The target is nicotinamide-nucleotide amidohydrolase PncC, or possibly one domain of it.

Target sequence: MKEITQLAAELGRRLQVLNAHVTTAESCTGGGIAEAITRIPGSSAWFEAGYVTYSNRQKTQQLNVPAELFDSVGAVSREVVEAMVRGAQAQSLARFAVAVSGVAGPDGGTPNKPVGTVWLAWGVGDAVSSEVQHFAGNRDEVRRQTVKAALEGLMRLAAREIENQG

Starting minibinder sequence: MRRYIYVVIYARTASGRLIVFSFRRRGPNLSPRIRRYYLRRAKDFLRAMGYDPSEFRYRIRFTR

Structure prediction before any mutation:
Amino acid sequence: MKEITQLAAELGRRLQVLNAHVTTAESCTGGGIAEAITRIPGSSAWFEAGYVTYSNRQKTQQLNVPAELFDSVGAVSREVVEAMVRGAQAQSLARFAVAVSGVAGPDGGTPNKPVGTVWLAWGVGDAVSSEVQHFAGNRDEVRRQTVKAALEGLMRLAAREIENQG
Amino acid sequence: MRRYIYVVIYARTASGRLIVFSFRRRGPNLSPRIRRYYLRRAKDFLRAMGYDPSEFRYRIRFTR
Repeated sequence: MKEITQLAAELGRRLQVLNAHVTTAESCTGGGIAEAITRIPGSSAWFEAGYVTYSNRQKTQQLNVPAELFDSVGAVSREVVEAMVRGAQAQSLARFAVAVSGVAGPDGGTPNKPVGTVWLAWGVGDAVSSEVQHFAGNRDEVRRQTVKAALEGLMRLAAREIENQG
Repeated sequence: MRRYIYVVIYARTASGRLIVFSFRRRGPNLSPRIRRYYLRRAKDFLRAMGYDPSEFRYRIRFTR
């Protein structure tokens, strides 16, 4: 718990140096990233909005994820989390974004996307980076590891952006 | 209204690790200089993420 809270606190400090804001787009974590961020007093100064888009329809409705992606590549995919990032940035106007979509379990896995498969994407301005992780453990452990990884990625990108200002 | 195009860079290691970068760009002019620029940006992001860019092989795609 303290490690995730410490990551959120450091993220906030870095975003304030940049005069920048972050948004979140979550599926499998159910709002856990936004929860971690809002533990930090004063986070309203650097956190714009959290989107919890659990159904495919709501990913499209709220974040403009192209609906054809759900049939072609599925919700747990690079293309969907990238679209979630871009949709969240567009709706919130935040410079930074993170999106996650995954199979937290205990059910719902397939051979190509077993339980623990999570796609993460991070946005900074016009750039989005994404990767897939295969987390071990039960549903709670997969969700927690996802929150940690999401915050770590945001923190590293914020540090890079600060260094580019120098 | 001019539409975006996306410069998508797939970075993959021999062990199968995949990191994908997508850069949103206005305008369709994708000269060799522009391709090198985005590849350099992707490598900079890899370093920031704690990876060694020399361990990756890169493929570049353009989408709408």

All structures and binding effects here are computed rather than measured, and they may be mistaken.

The first trial is Ser22→Val/Phe45→Met, and predicted binding strength seems far lower than for the starting design. The binder's Ser22, on its second strand, hydrogen-bonds to the target's Glu82 and Arg86 and pairs backbones with the target's Val128. Phe45, on the binder's helix, rests against the target's Ala127, Leu157 and Arg160. The variant has no reliable modelled complex. Valine lacks serine's hydroxyl and methionine is more flexible than a ring, so either edit could be responsible. The starting design remains the running best.

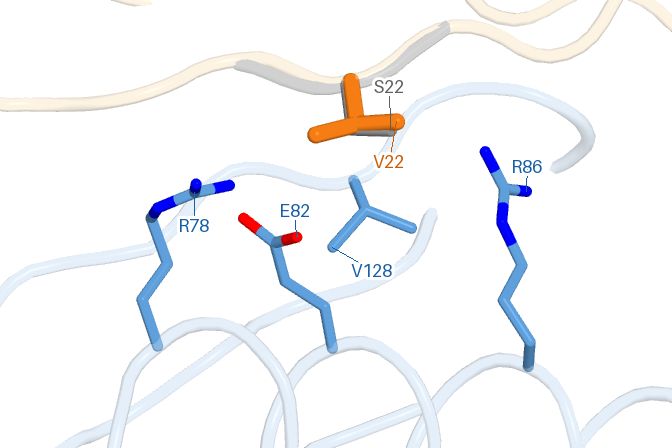
Ser22→Val near the target's Arg78, Glu82, Arg86 and Val128, with the old side chain gray, the new one orange and target residues blue. The close-ups each come from a single predicted structure, whose polar contacts are dashed; the description keeps to bonds found in a majority of the models.

Tyr6→Asn likely disfavors complex formation in the model. On the binder's first strand, Tyr6 lies against the target's Arg86, which the shorter asparagine only grazes. The binder gains contacts elsewhere, from Arg24 to Arg86, Met49 to Arg156 and Tyr51 to Glu131, but these apparently do not make up for a broad ring beside the arginine. The edit is dropped.

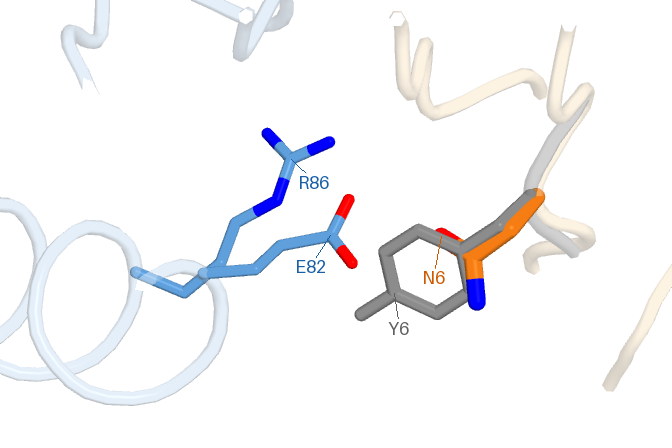
Tyr6→Asn with the target's Glu82 and Arg86.

Leu18→Asn/Arg24→Ala: a much worse binder, by prediction. Both positions are on the binder's second strand. Leu18 only brushes the target's Ser130 and Glu131, while Arg24 pairs backbones with the target's Asp126 and sits near the like-charged Arg86. Alanine should relieve that repulsion, yet no dependable complex emerges. Both replacements favor strands less than the originals, which may matter. Neither is kept.

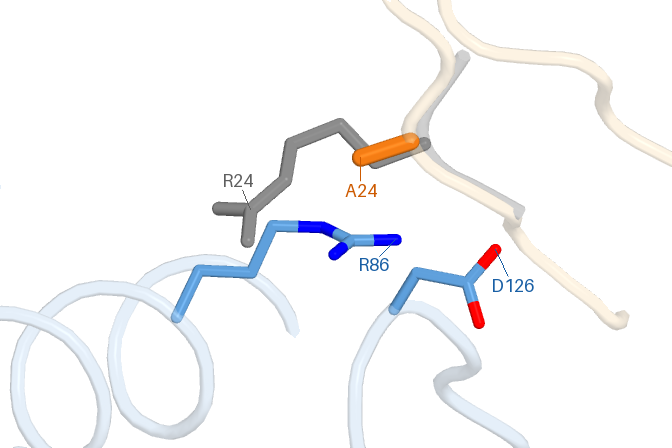
Arg24→Ala with the target's Arg86 and Asp126.

Predicted binding strength for the Val20→Ala variant seems far lower than for the running best. The binder's Val20 leans on the target's Arg78 and pairs backbones with Ser130. Alanine keeps both contacts, and the binder's Tyr10 now lies against Arg78, but a further hydrogen bond from the backbone to Ser130 disappears. The branched valine may hold this strand in shape better than alanine can, and it stays.

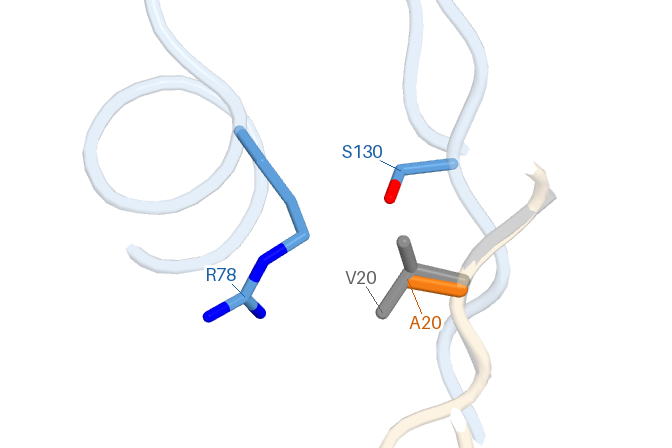
Val20→Ala with the target's Arg78 and Ser130.

Val8→Thr likely disfavors complex formation, as modelled. At this position on the binder's first strand, both residues only skim the target's Arg78, so the contacts do not explain the loss. Threonine has nearly the same shape, and its hydroxyl may be less welcome here than a methyl group. Valine is retained.

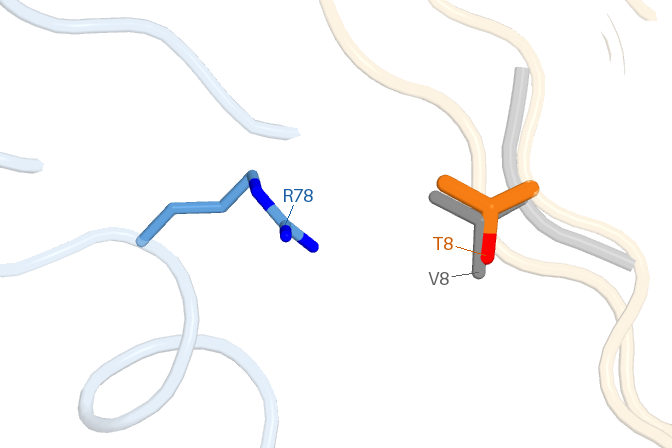
Val8→Thr with the target's Arg78.

Ser22→Ile/Phe23→Leu: a far worse predicted binder. Isoleucine cannot make the side-chain hydrogen bonds of the binder's Ser22 to the target's Glu82 and Arg86, and leucine removes the neighboring ring that covers the target's Ala127. The model cannot place the variant with confidence. Both branched, nonpolar replacements for Ser22 have now fared badly, though each came with another edit. The pair is discarded.

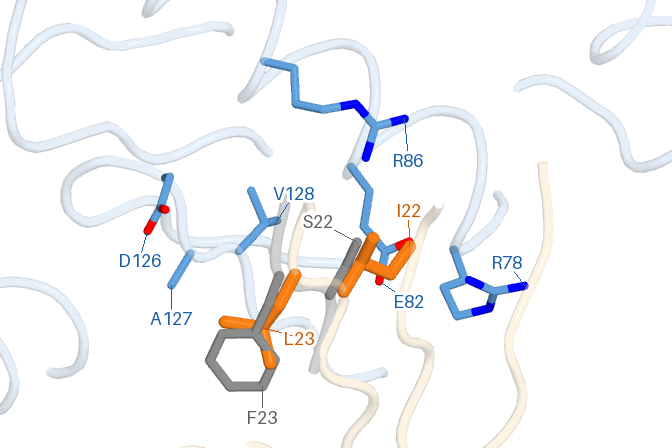
Ser22→Ile/Phe23→Leu with the target's Arg78, Glu82, Arg86, Asp126, Ala127 and Val128.

Computed binding strength for the Phe45→Gln variant seems much lower than for the running best. The binder's Phe45 meets the target's Ala127, Leu157 and Arg160 where a target strand lies beside a helix. With glutamine there is no trustworthy complex to inspect. A polar amide is probably a poor partner for this largely nonpolar patch, and the edit is rejected.

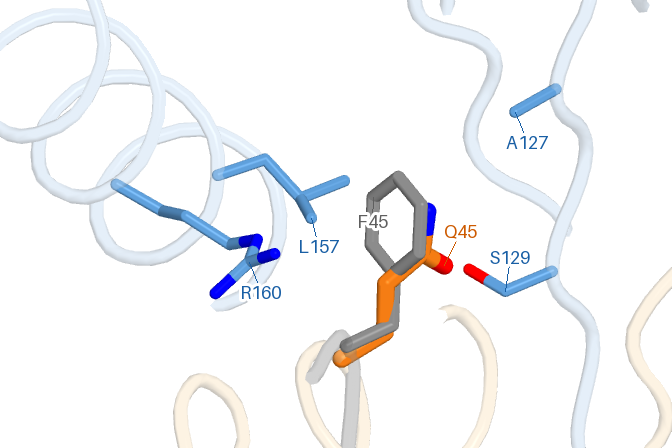
Phe45→Gln with the target's Ala127, Ser129, Leu157 and Arg160.

Ile19→Val likely favors complex formation in the model. On the binder's second strand, Ile19 presses against the target's Glu131, whereas valine makes only light contact with Ser130 and Glu131. The binder's Tyr51 gains a hydrogen bond to Glu131, and the backbone of its Met49 gains one to the target's Arg156. The smaller residue may leave room around the glutamate, although these bonds also appeared with Tyr6→Asn and so do not guarantee a gain. This variant becomes the running best.

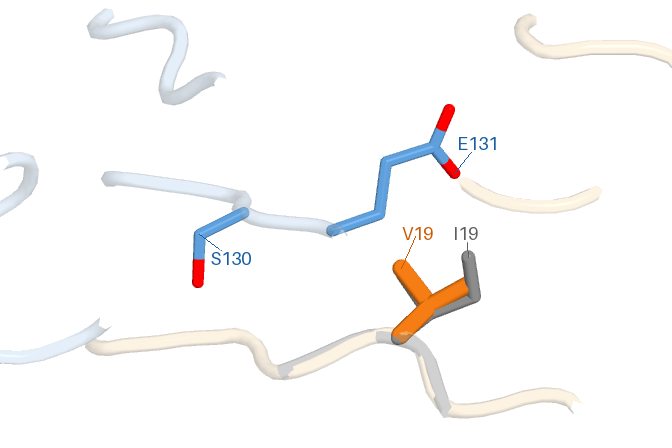
Ile19→Val with the target's Ser130 and Glu131.

Met49→Leu: a better binder, by prediction. Position 49 on the binder's helix trades contact with the target's Trp122 for contact with Leu157, and keeps its backbone hydrogen bond to Arg156. Leucine is less flexible than methionine and suits helices well, so it may settle more readily on this nonpolar surface. Leu49 joins Val19 in the running best.

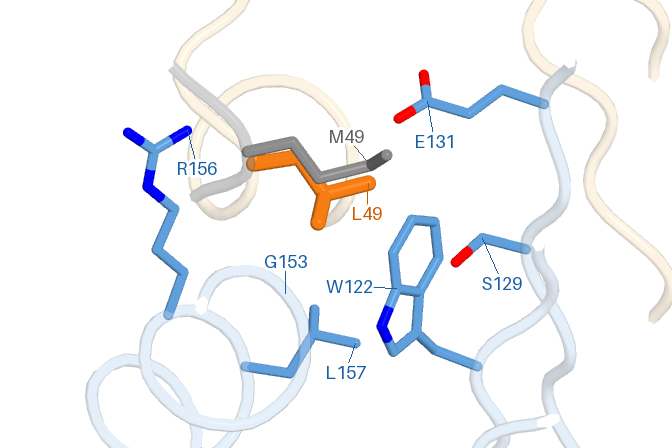
Met49→Leu with the target's Trp122, Ser129, Glu131, Gly153, Arg156 and Leu157.

Predicted binding strength for the Ala48→Gln variant seems far lower than for the running best. Ala48, on the binder's helix, sits against the target's Arg160, and the glutamine variant yields no credible complex. A methyl group lets two helices approach closely, and the longer, polar side chain may not fit between them. Alanine stays.

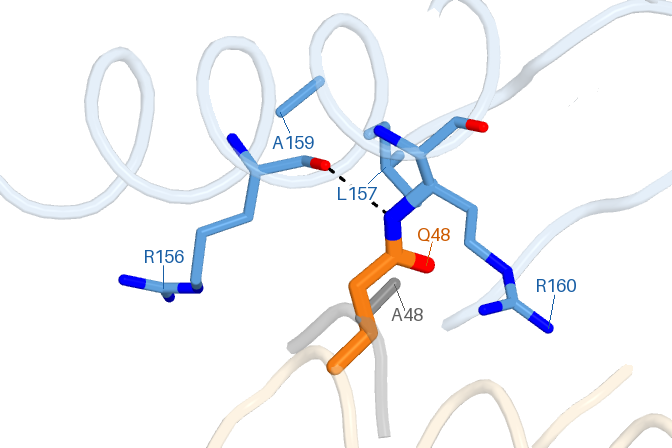
Ala48→Gln with the target's Arg156, Leu157, Ala159 and Arg160.

Phe23→Leu/Leu49→Gln likely disfavors complex formation, and the predicted effect is large. The binder loses the ring that covers the target's Ala127, and an amide replaces the leucine that meets the target's Leu157. No well-defined complex is found. Both edits reduce the nonpolar surface offered to the target, but their effects cannot be separated. Neither is adopted.

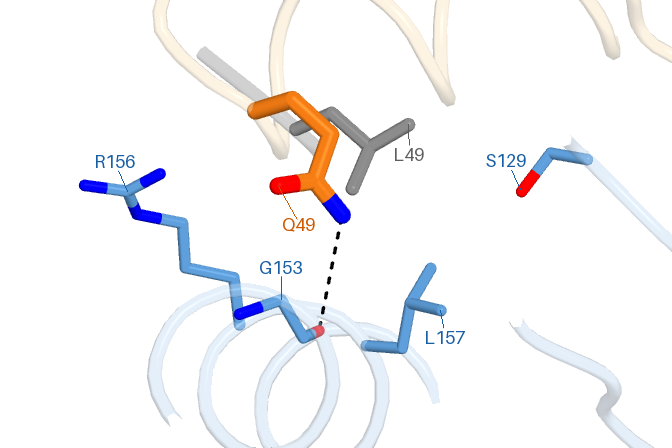
Leu49→Gln with the target's Ser129, Gly153, Arg156 and Leu157.

Phe23→Asn: a much worse binder in the model. Asparagine still reaches the target's Ala127 from the binder's second strand, so loss of that contact is not the explanation. A small polar group probably shields the alanine less well than a ring does, and it may also give the binder's own fold less support. Phe23 is retained.

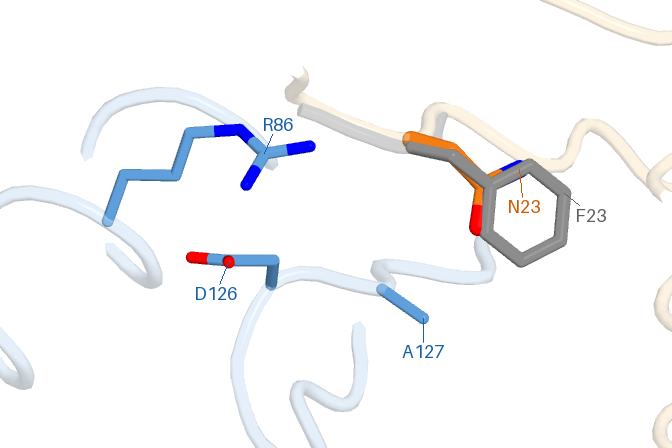
Phe23→Asn with the target's Arg86, Asp126 and Ala127.

Predicted binding strength for the Arg17→Lys/Phe45→Ile variant seems higher than for the running best. On the binder's second strand, Arg17 only grazes the target's Glu131 and Gln133, while lysine forms a salt bridge with Glu131 and a hydrogen bond to the backbone of Val132. On the binder's helix, close contact of Phe45 with the target's Ala127 and Leu157 gives way to a light touch by isoleucine on those residues and Ser129. The new polar contacts are a plausible source of the gain, but neither edit is tested alone. Both enter the running best.

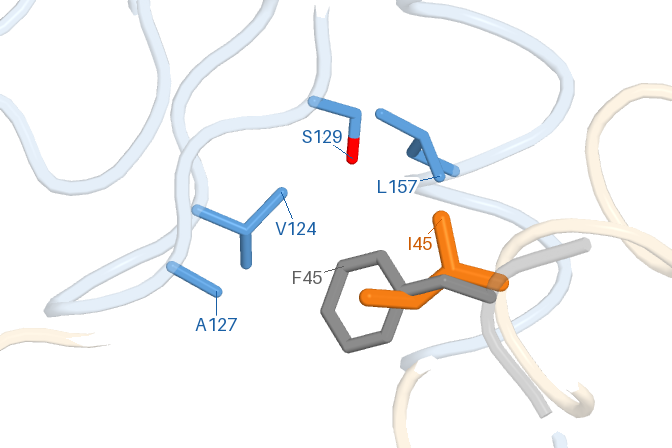
Phe45→Ile with the target's Val124, Ala127, Ser129 and Leu157.

Leu49→Phe likely leaves complex formation about unaffected, as computed. The binder's new ring keeps contact with the target's Leu157 and extends to Trp122, Ser129 and Gly153, with a backbone hydrogen bond to Arg156. Meanwhile the binder's Lys17 loses its bond to Val132, and its Tyr51 no longer lies against Glu131. These gains and losses may cancel. Leucine stays.

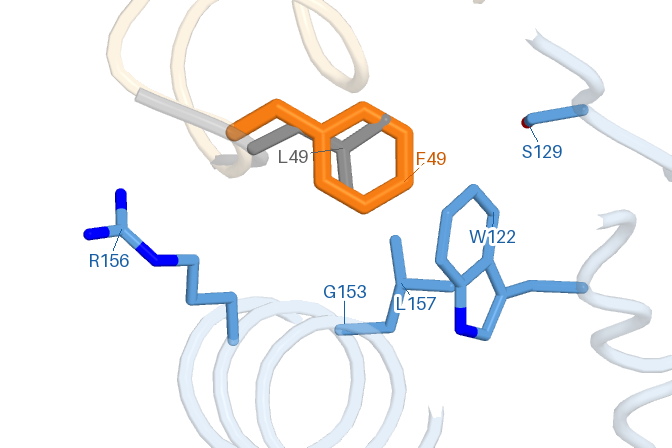
Leu49→Phe with the target's Trp122, Ser129, Gly153, Arg156 and Leu157.

Pro28→Ala/Pro32→Ala: no real change in predicted binding. Pro28 is in a binder loop and Pro32 is in its helix, and neither position has lasting contact with the target before or after the edits. The backbone rigidity that these prolines provide seems unimportant to the interface. The running best is unchanged.

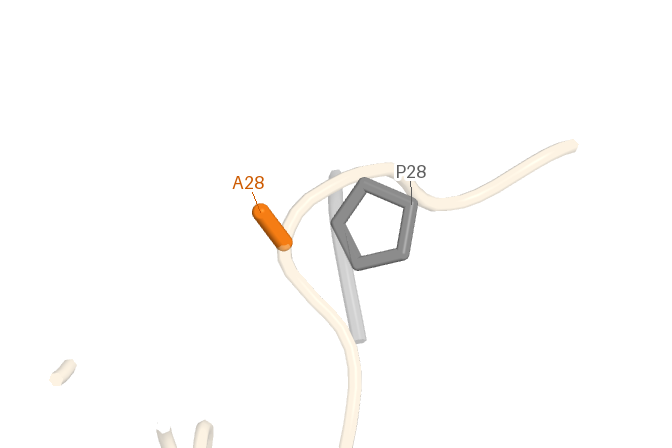
Pro28→Ala, with no target residue near enough to be drawn.

Modelled binding strength for the Phe62→Leu variant seems about level with the running best. This position on the binder's third strand makes no persistent contact with the target as either residue, which probably explains why a nonpolar swap matters so little. The edit is not taken up.

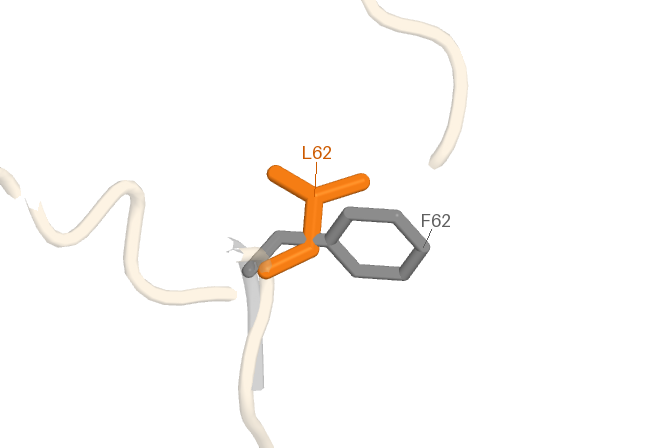
Phe62→Leu, with no target residue close enough to show.

Thr63→Arg likely leaves complex formation essentially unaffected in the model. Thr63, also on the binder's third strand, has no regular target partner, while arginine brings a positive charge near the target's Arg78. Any repulsion appears small, perhaps because a long side chain near the end of the chain can move aside. Threonine remains.

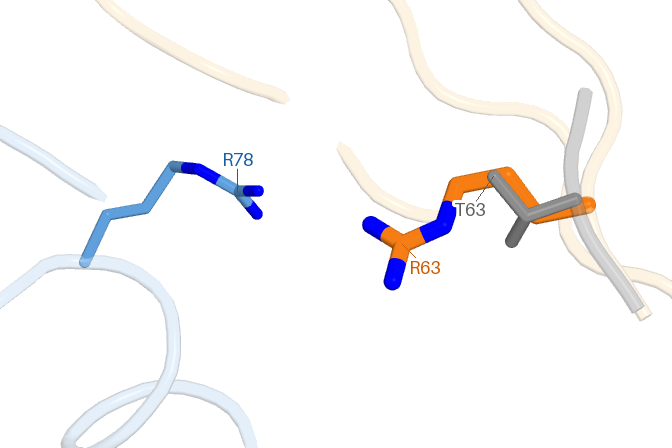
Thr63→Arg with the target's Arg78.

Arg47→Glu/Arg57→Ala: no appreciable change in computed binding. Neither arginine, at 47 on the binder's helix or 57 on its third strand, engages the target consistently. Glu47 just reaches the target's Arg160 without forming a salt bridge, and Ala57 finds no partner. These peripheral charges seem to count for little, and the edits are left out.

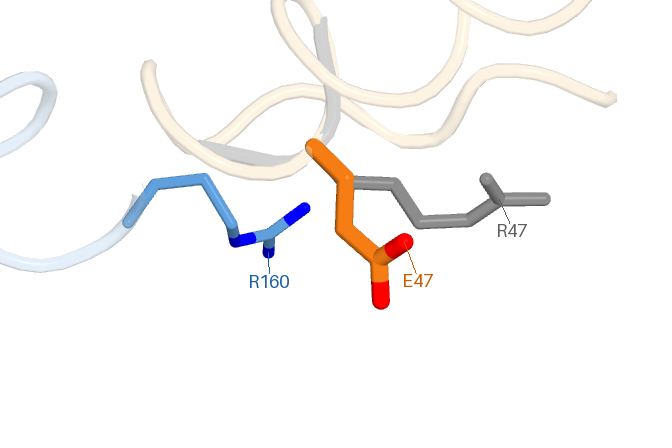
Arg47→Glu with the target's Arg160.

Predicted binding strength for the Val19→Tyr/Arg24→Lys variant seems far lower than for the running best. The binder's Tyr19 lies against the target's Ser130 and Glu131 and hydrogen-bonds to Glu131, but the binder's Tyr51 loses both its hydrogen bond and its close fit to that glutamate. Lys24 keeps the backbone pairing with the target's Asp126 and no longer puts a like charge close to Arg86. Displacement of Tyr51 by the bulky ring would agree with the earlier preference for valine over isoleucine, although the lysine could also contribute. Both edits are dropped.

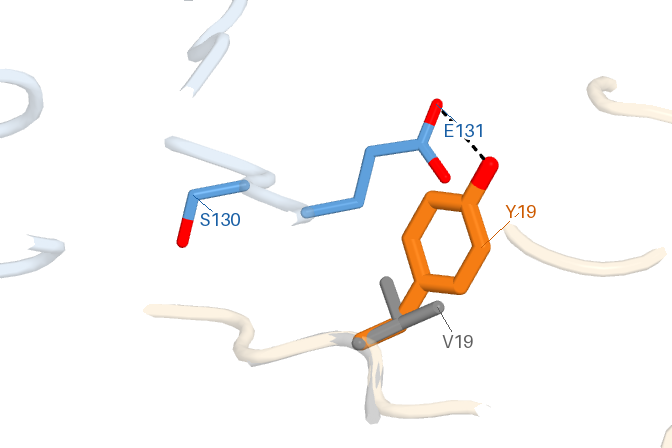
Val19→Tyr with the target's Ser130 and Glu131.

The best design overall carries Arg17→Lys/Ile19→Val/Phe45→Ile/Met49→Leu. It is predicted to bind far better than the starting design, and its interface is modelled with confidence.

Final sequence: MRRYIYVVIYARTASGKLVVFSFRRRGPNLSPRIRRYYLRRAKDILRALGYDPSEFRYRIRFTR

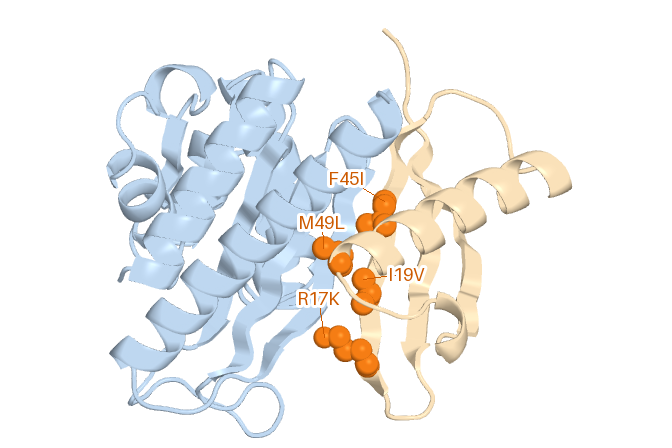
The final complex, with the target pale blue, the binder pale orange and side chains that differ from the start as orange spheres.

Against this target, the predictions favor a binder strand that extends the target's sheet, with binder positions 20, 22 and 24 pairing backbones with Ser130, Val128 and Asp126. Along it they favor a branched valine at 20 beside the target's Arg78 and a phenylalanine at 23 over Ala127, with Phe21 resting on Ser129. A small hydrogen-bonding residue at 22 appears to suit Glu82 and Arg86, though Ser22 was never changed alone. On the binder's first strand, a ring at 6 against Arg86 and a nonpolar residue at 8 are preferred.

The binder's helix is predicted to do best with nonpolar residues at 45 and 49 facing the target's Leu157, and a small alanine at 48 against Arg160. Leucine and phenylalanine serve about equally at 49. Salt bridges flank this patch, from the binder's Arg41 to Asp126 and its Asp44 to Arg160. Around the target's Glu131, the favored arrangement has Lys17 and Tyr51 as partners and a compact valine at 19.

The predictions argue against polar amides at binder positions 6, 23, 45 and 48, alanine at 20 and threonine at 8. Less certainly, because these came in paired edits, they also argue against nonpolar branches at 22, glutamine at 49, a bulky ring at 19 and replacing Arg24. The edits tried at 28, 32, 47, 57, 62 and 63 make little predicted difference.